The target is a DUF4404 family protein from a Verrucomicrobiota bacterium.

Target sequence: MRLSFIRELRQTMIQETIKQIESRIENSESLPPERRNELLGLLAKLQSETRELAKTHNDQAQSIVGFTQIATHEATRSQRDARLVKLASQGLRQSVEEFEASHPKLAQIVNTISTTLSNSGI

Starting nanobody, numbered sequentially along the chain: EVQLVESGGGLVQPGGSLRLSCAASGGTIRNSLMGWFRQAPGKEREFVAAILPGNGGTAYADSVKGRFTISADNSKNTAYLQMNSLKPEDTAVYYCAKASFRGRYDWGQGTLVTVSS

Folding the sequences together gives this model.
Amino acid sequence: MRLSFIRELRQTMIQETIKQIESRIENSESLPPERRNELLGLLAKLQSETRELAKTHNDQAQSIVGFTQIATHEATRSQRDARLVKLASQGLRQSVEEFEASHPKLAQIVNTISTTLSNSGI
Amino acid sequence: EVQLVESGGGLVQPGGSLRLSCAASGGTIRNSLMGWFRQAPGKEREFVAAILPGNGGTAYADSVKGRFTISADNSKNTAYLQMNSLKPEDTAVYYCAKASFRGRYDWGQGTLVTVSS
């Protein structure tokens, strides 16, 4: 199996995960429309930034997208637990800590998503 | 397919200790939220503790804070719950859970903890 094929599959998985997150947000009844629109805009930026990161740091890009999915799930579940939302949001912010200097735009986008999800439904 | 196998439950006297294990297969815990929940007879299942094994972040229910410690060993793909200073109200079936990417938890079969004199 060629290395380029494996890399394409991994990037496709990242993009498919982001589409799943977007669908979850679009279908959420617990999010106000302003919050939904804000998150969807941030996810479009995240898609671009994680695509670029994945060229050199694919495992970390997958981790960032994975924690975004976890945080989104906890923030949008019908029986939300604030402790789990906080934990997931903390995990998301920590996933980009090593990139704060080298990828400040990515880190800012992720931290804004984390803050927006932590404040959802309150 | 994710499978979670709990172990370590049993009968213990008040004030005693137990350590629960949750071995995961079919998916890594490092990029997941892992949790312990419990269900006493006639009650709803309740949150006990959670960990993010990738960075060590933890959360606890108020009723167990300071007595229970959740941990993870990524090399063994296993989460743990150390339960100290056990009380009769801790008697329950304890379930391990792993967050799925479809927004639901995968659950283990449960392990019974009985705290009785």
């Amino acid at each position: 199996m060629r290395l380029s094929f494996i890399r394409e599959l991994r990037q496709t998985m990242i993009q498919e995960t982001i589409k799943q997150i977007e669908s979850r947000i679009e279908n959420s009844e617990s999010l106000p429309p302003e919050r939904r629109n804000e998150l969807l805009g941030l996810l479009a930026k995240l898609q671009s930034e994680t695509r670029e990161l994945a060229k050199t740091h694919n495992d970390q890009a997958q981790s960032i997208v994975g924690f975004t999915q976890i945080a989104t799930h906890e923030a949008t579940r019908s029986q939300r637990d604030a402790r789990l939302v906080k934990l997931a949001s903390q995990g998301l912010r920590q996933s980009v800590e090593e990139f704060e200097a080298s990828h400040p735009k990515l880190a800012q986008i992720v931290n804004t998503i984390s803050t927006t999800l932590s404040n959802s439904g309150i | 397919e994710v499978q979670l196998v709990e172990s370590g439950g049993g009968l213990v006297q008040p004030g005693g200790s137990l350590r629960l294990s949750c071995a995961a297969s079919g998916g890594t815990i490092r990029n997941s939220l892992m949790g312990w929940f419990r269900q006493a007879p006639g009650k709803e299942r309740e949150f006990v503790a959670a960990i993010l094994p990738g960075n060590g972040g933890t959360a606890y229910a108020d009723s167990v804070k300071g007595r229970f410690t959740i941990s993870a060993d990524n090399s063994k793909n296993t989460a743990y719950l150390q339960m100290n200073s056990l009380k009769p109200e801790d008697t329950a079936v304890y379930y391990c859970a792993k967050a799925s990417f479809r927004g639901r938890y995968d659950w283990g079969q449960g392990t019974l903890v009985t705290v009785s004199s």

All structures here are computed, and each outcome reflects a prediction about the interface rather than a measurement of binding.

## Variant 1

What do N31E in the binder's CDR1 and L52H in its CDR2 do to the starting design?

Prediction: A large predicted loss, so the starting design remains the baseline. Binder L52 rests against target F67 and L87, while binder N31 only grazes target S63 and I70. The variant cannot be placed reliably on the target. Polar histidine may suit the hydrophobic patch poorly, though the added charge at 31 could also matter.

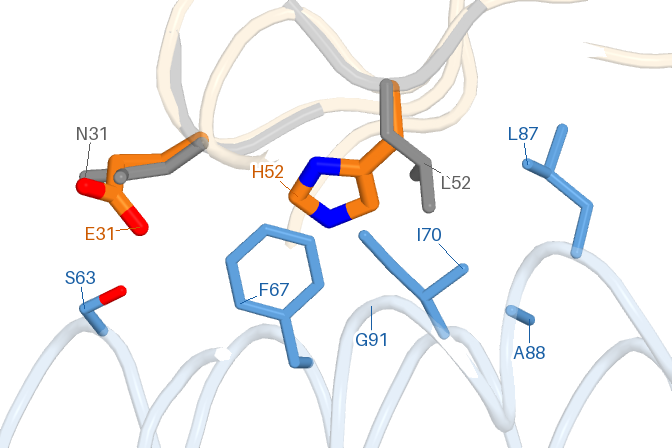
L52H and N31E are overlaid on the earlier pose, with old side chains gray, new ones orange and target residues, including S63, F67, I70 and L87, blue. Only one of the repeated predictions is pictured each time, with dashes for its possible hydrogen bonds; a bond that most other predictions lack is treated as absent in the text.

## Variant 2

How does the binder fare with L52D in CDR2 and Y105M in CDR3?

Prediction: The predicted effect is strongly negative. In the baseline, binder Y105 hydrogen-bonds to target E74 and lies against target R77. Methionine cannot donate that bond, and aspartate would bring a charge beside target F67 and L87. Either could explain why no dependable pose emerges.

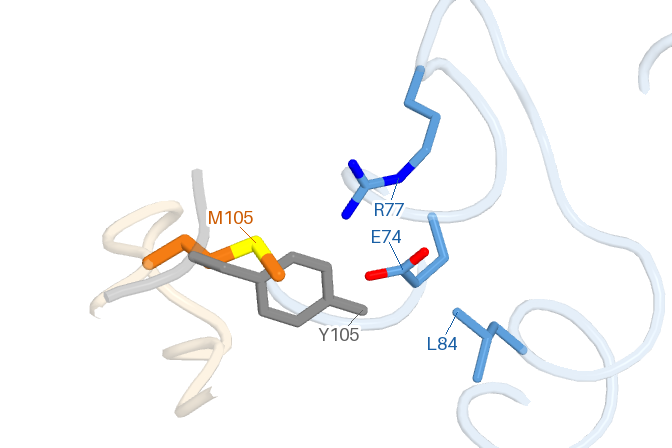
Y105M is overlaid on the earlier pose beside target E74, R77 and L84.

## Variant 3

What follows from A99M and R102Y, both in CDR3?

Prediction: A large predicted gain makes this the new baseline. Binder A99 has no stable contact, whereas M99 reaches target Q69, I70 and H73, plausibly filling space that alanine leaves empty. Position 102 stays peripheral: arginine brushes target R24, and tyrosine brushes target M13, T17, Q20 and Q69.

The binder also shifts, adding a hydrogen bond from its E44 to target Q79 and bringing its F47 and A59 against target D81 and R83, respectively. Neither mutation can be credited alone.

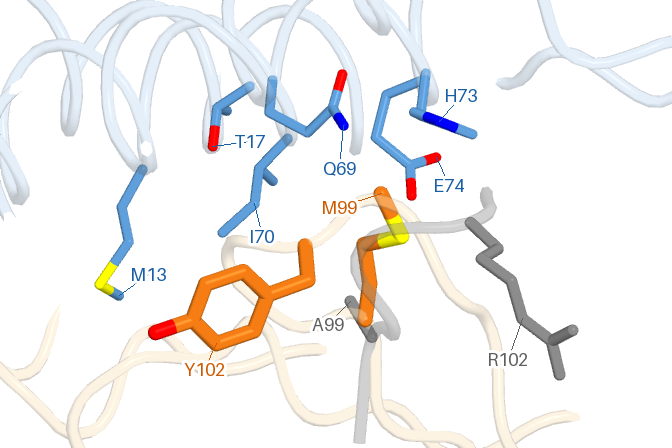
A99M and R102Y appear with target M13, T17, Q69, I70 and H73.

## Variant 4

With M99 and Y102 carried forward, what do N55T and G57L in CDR2 do?

Prediction: The predicted effect is positive, and both mutations join the baseline. Binder position 55 trades a hydrogen bond to target Q94 for packing against it. Binder G57 only skims target L87, while L57 settles against target Q90. The added packing may outweigh the polar bond given up, even though binder E44 and A59 lose their contacts with target Q79 and R83.

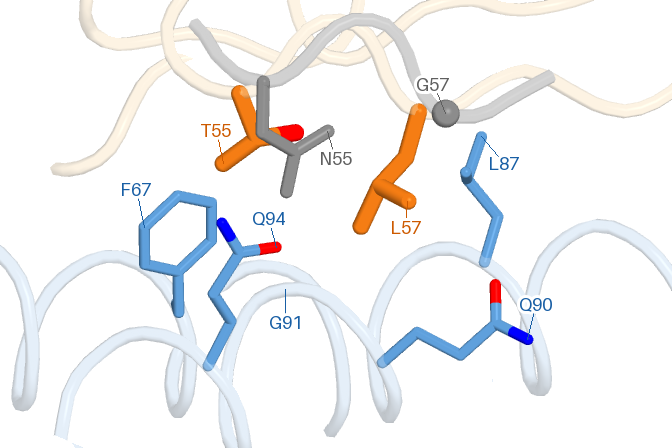
N55T and G57L are shown near target F67, L87, Q90 and Q94.

## Variant 5

What happens when L57F in CDR2 accompanies Y105L in CDR3?

Prediction: The pair brings a large predicted loss. Baseline L57 meets target Q90, and baseline Y105 lies against target H73 while hydrogen-bonding to target E74. The variant has no trustworthy pose, perhaps because leucine lacks tyrosine's ring and hydroxyl, or because phenylalanine fits poorly at 57.

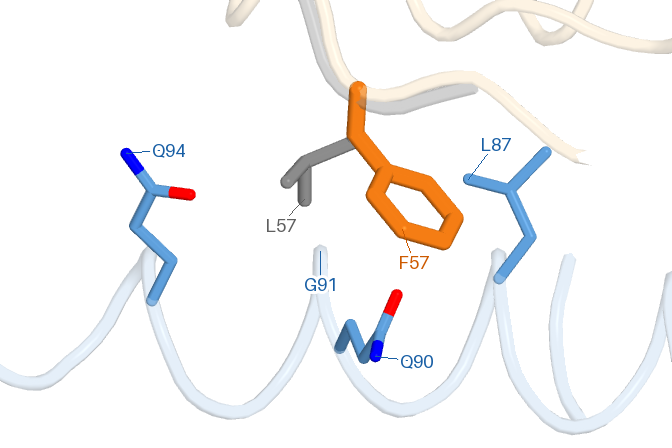
L57F is superimposed on the earlier pose near target L87, Q90 and Q94.

## Variant 6

How does the interface respond to L33R in CDR1 and L52K in CDR2?

Prediction: The predicted effect is sharply negative. Binder L33 normally contacts target I70 and L84, and binder L52 contacts target F67 and L87. All these partners are hydrophobic, so burying positive charges among them is probably costly. The variant's placement is uncertain.

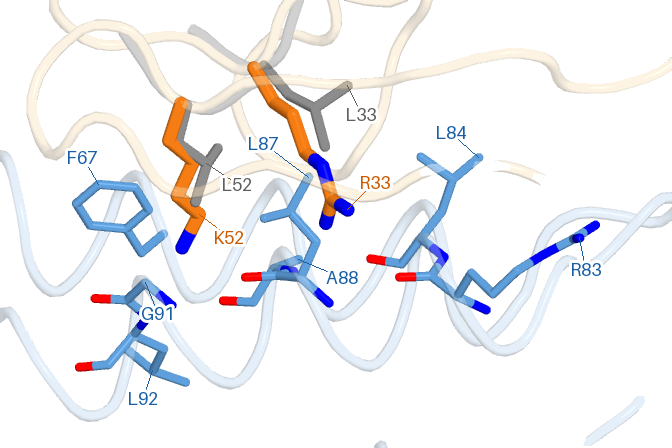
L33R and L52K are overlaid on the earlier pose near target F67, R83, L84 and L87.

## Variant 7

What comes of the neighboring CDR3 mutations M99L and S100N?

Prediction: A predicted gain, and the baseline takes on both. Binder L99 keeps methionine's contacts with target I70 and H73 but gives up target Q69. Position 100 remains marginal, its light touch moving from target Q69 and I70 to H73.

Elsewhere, binder T55 gains packing against target F67, and binder F101 against target T17 and Q20. Binder F37, F47 and F101 lose contact with target L84, D81 and S63, respectively. The benefit may come from how the loop settles as a whole.

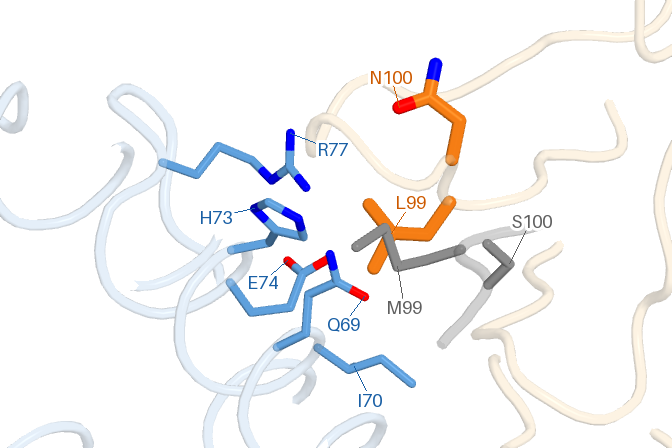
M99L and S100N appear beside target Q69, I70 and H73.

## Variant 8

On this baseline, what is the effect of L52A and T55L in CDR2?

Prediction: The predicted loss is large. Binder L52 sits against target F67, I70 and L87, and binder T55 against target F67 and Q94. No reliable arrangement is found after the change. Alanine would likely leave a gap in the hydrophobic patch, and leucine at 55 evidently does not compensate.

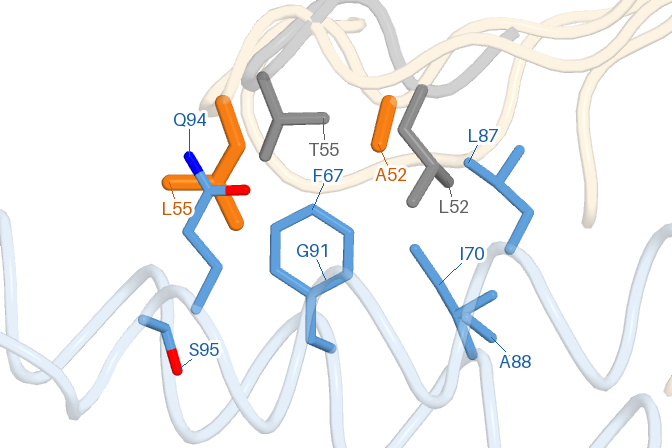
T55L and L52A are shown with target F67, I70, L87 and Q94.

## Variant 9

How do the larger side chains of L99F and Y105W fare in CDR3?

Prediction: Their predicted effect is strongly negative. Binder F99 retains target I70 and H73 and adds Q69, but binder W105 loses tyrosine's hydrogen bond to target E74 and only grazes target R77 and its surroundings. Binder L33 loses target L84, and binder F101 loses packing against target T17 and Q69. The extra bulk may unseat these contacts, which a new bond from binder N31 to target S63 does not offset.

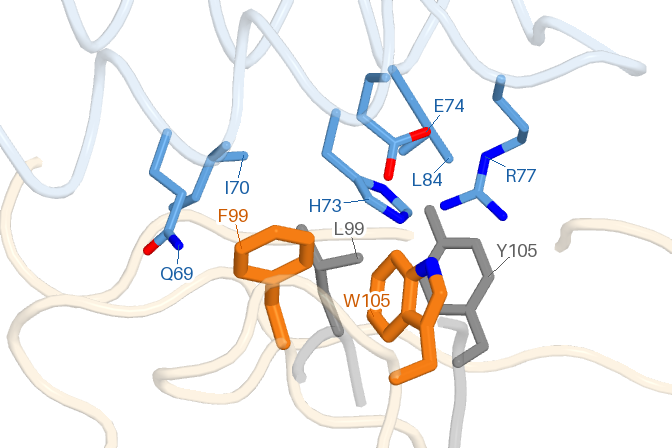
L99F and Y105W appear among target I70, H73, E74 and R77.

## Variant 10

What do L33Y in CDR1 and G103R in CDR3 do together?

Prediction: They produce a large predicted loss. In the baseline, binder L33 fits against target I70 and L84, and the backbone of binder G103 hydrogen-bonds to target H73 and R77. The variant lacks a credible pose. Tyrosine may crowd the first site, while arginine could restrict the loop or repel target R77.

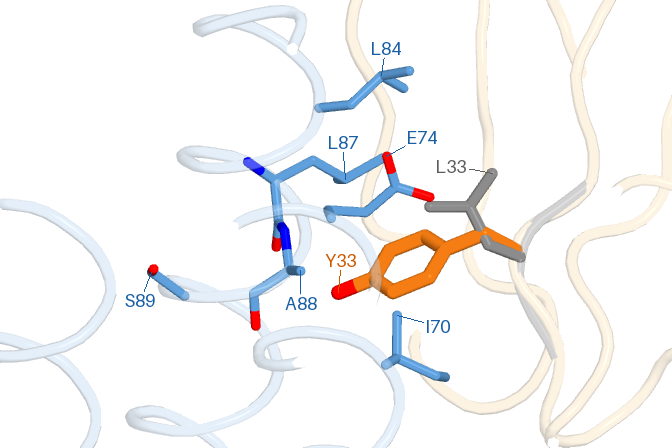
L33Y is laid over the earlier pose near target I70, E74, L84 and L87.

## Variant 11

What happens with glycine in both CDR2 and CDR3, through L57G and L99G?

Prediction: A large predicted loss follows. Packing by binder 57 against target Q90, and by binder 99 against target I70 and H73, fades to glancing contact at most. Binder L33 moves from target L84 to L87 and A88, and binder L52 gains target Q90, but binder T55 and A59 lose target F67 and L87, respectively. Removing both side chains probably leaves gaps and loosens the loops.

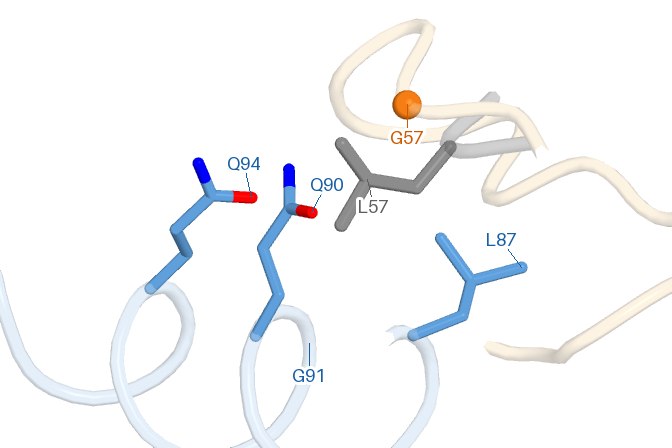
L57G is shown beside target L87, Q90, G91 and Q94.

## Variant 12

How does CDR3 respond to F101R and Y105S?

Prediction: The predicted effect is heavily negative. Binder F101 lies against target T17, Q20 and Q69, with backbone hydrogen bonds to target Q69 and H73. Binder Y105 engages target E74 and R77. Without these rings, the pose is unresolved. Arginine may not reproduce phenylalanine's packing, and serine's hydroxyl probably falls short of target E74.

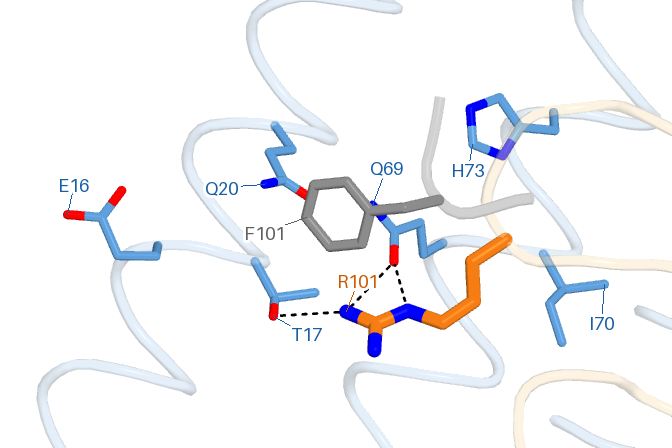
F101R appears with target T17, Q20, Q69 and H73.

## Variant 13

What results from L57I in CDR2 with G103N in CDR3?

Prediction: The result is a large predicted loss. Binder I57 keeps target Q90 and adds L87. Binder N103 packs against target Q69 and H73 and keeps the backbone bond to H73, but loses the one to target R77. Binder F101 loses its packing with target Q69 and its bond to H73, and binder L33 loses target L84. A side chain at 103 may distort the loop, although its effect is not isolated.

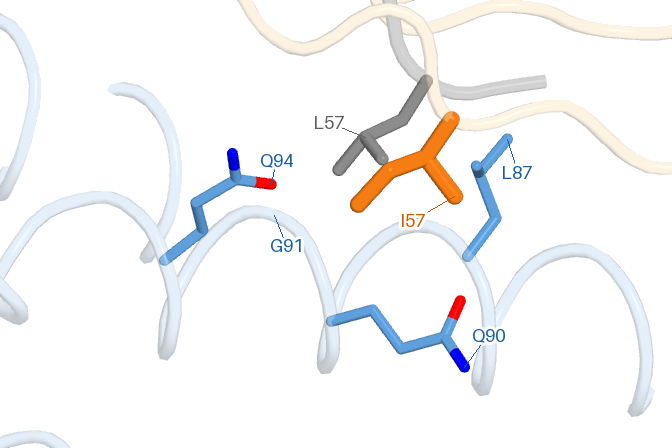
L57I is shown near target L87, Q90 and Q94.

## Variant 14

What is the effect of the polar CDR2 mutations T55N and L57S?

Prediction: The predicted effect is negative. Binder N55 stays against target F67 and hydrogen-bonds to target Q94 and the backbone of target G91. Binder S57 also bonds to target Q94, but leucine's packing against target Q90 is gone. Such bonds must compete with water, so they may be worth less here than the packing they replace.

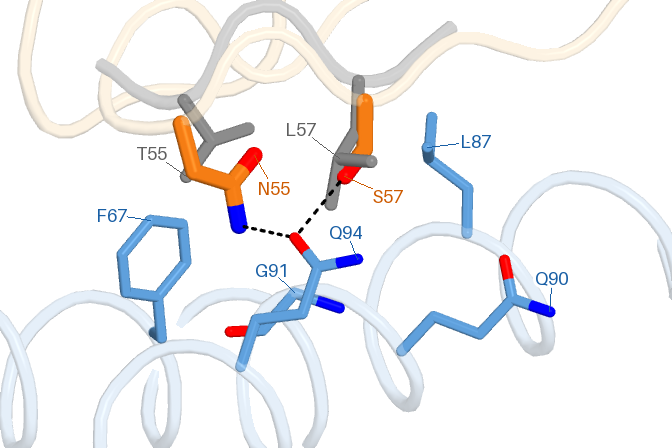
T55N and L57S appear beside target F67, Q90, G91 and Q94.

## Variant 15

How do L52F in CDR2 and Y105A in CDR3 compare with the baseline?

Prediction: They give a large predicted loss. Phenylalanine is hydrophobic but may not fit where leucine meets target F67, I70 and L87. Alanine cannot replace tyrosine's bond to target E74 and is unlikely to reach target R77. With no reliable pose, both explanations remain tentative.

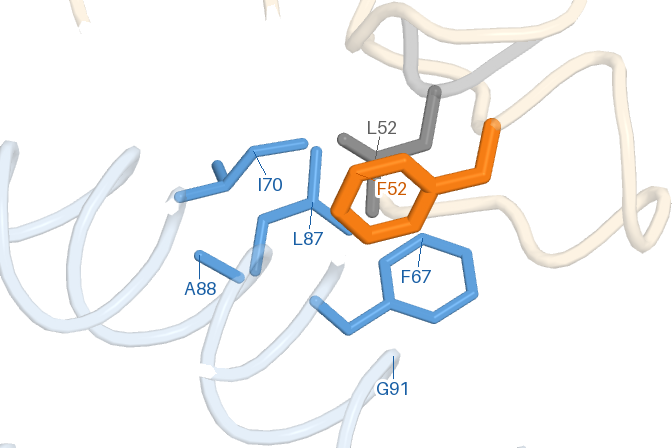
L52F is shown with target F67, I70 and L87.

## Variant 16

What do N100S and Y102G do in CDR3?

Prediction: The predicted effect is strongly negative. Baseline N100 only brushes target H73, and baseline Y102 brushes target Q20 and H73. Afterward, binder S100 has no stable contact, and binder G102 makes a backbone bond to target Q69.

Between them, binder F101 loses target T17 and Q20 and its own backbone bond to target Q69. It gains target G66, and binder L99 gains target E74. Residues with little direct contact may thus help hold a neighbor in place.

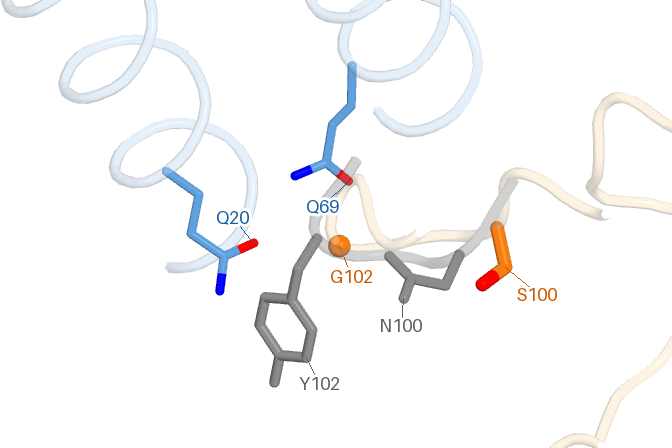
Y102G and N100S appear near target Q20 and Q69, with the old binder overlaid on the new pose.

## Variant 17

How do L57F and Y105L fare now that the baseline carries L99 and N100?

Prediction: As in variant 5, the predicted loss is large. Binder L57 contacts target Q90, and binder Y105 now rests against target R77 while still bonding to target E74. Again the variant cannot be positioned with confidence, suggesting that the altered CDR3 does not make up for this pair.

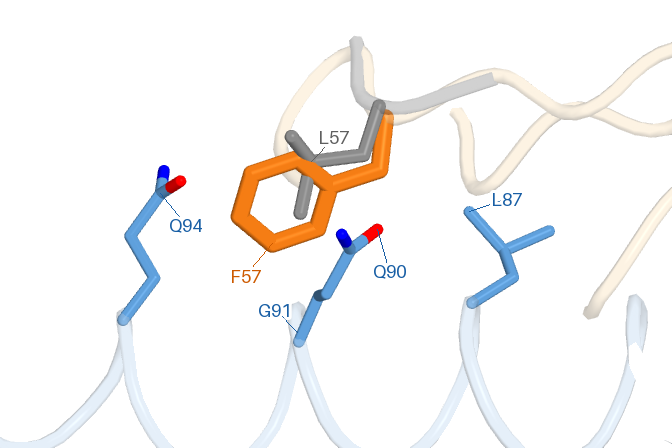
L57F is overlaid on the earlier pose beside target L87, Q90 and Q94.

## Variant 18

What happens with L52T and L57Y in CDR2?

Prediction: A large predicted loss leaves the baseline unchanged. Threonine is shorter and more polar than leucine and may cover target F67, I70 and L87 poorly. Tyrosine may be too bulky where leucine meets target Q90. No dependable pose is available to distinguish these possibilities.

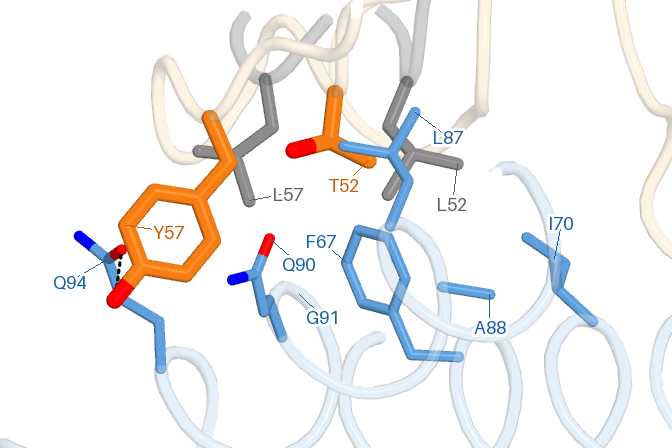
L57Y and L52T are shown with target F67, I70, L87 and Q90.

## What the target wants

The best design is variant 7, a large predicted gain over the start with a confidently modelled interface. It carries N55T, G57L, A99L, S100N and R102Y.

Final sequence: EVQLVESGGGLVQPGGSLRLSCAASGGTIRNSLMGWFRQAPGKEREFVAAILPGTGLTAYADSVKGRFTISADNSKNTAYLQMNSLKPEDTAVYYCAKLNFYGRYDWGQGTLVTVSS

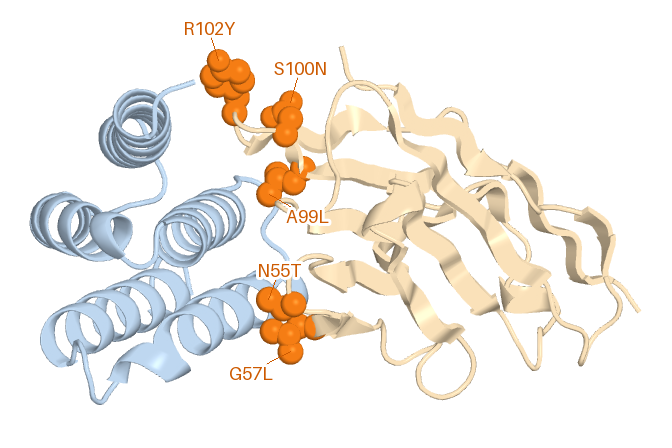
The final complex shows the target in pale blue and the binder in pale orange, with side chains that differ from the start as orange spheres.

Because every variant pairs mutations, preferences at single positions are inferences. The predictions favor leucines at binder 33, 52 and 99 over the helical surface formed by target F67, I70, H73, L84 and L87, supported by binder F47 and A59. Beside these, they favor the packing of binder T55 and L57 against target Q94 and Q90 over a more polar pair.

In CDR3, they favor an aromatic F101 against target T17, Q20 and Q69, flanked by binder N100 and Y102. Glycine at 103 supplies backbone bonds to target H73 and R77, and tyrosine at 105 offers a hydroxyl to target E74 and a ring to target R77.

The predictions disfavor charges in the hydrophobic patch, shrinking the leucines or exchanging them for aromatic rings, adding a side chain at binder 103, and replacing binder Y105.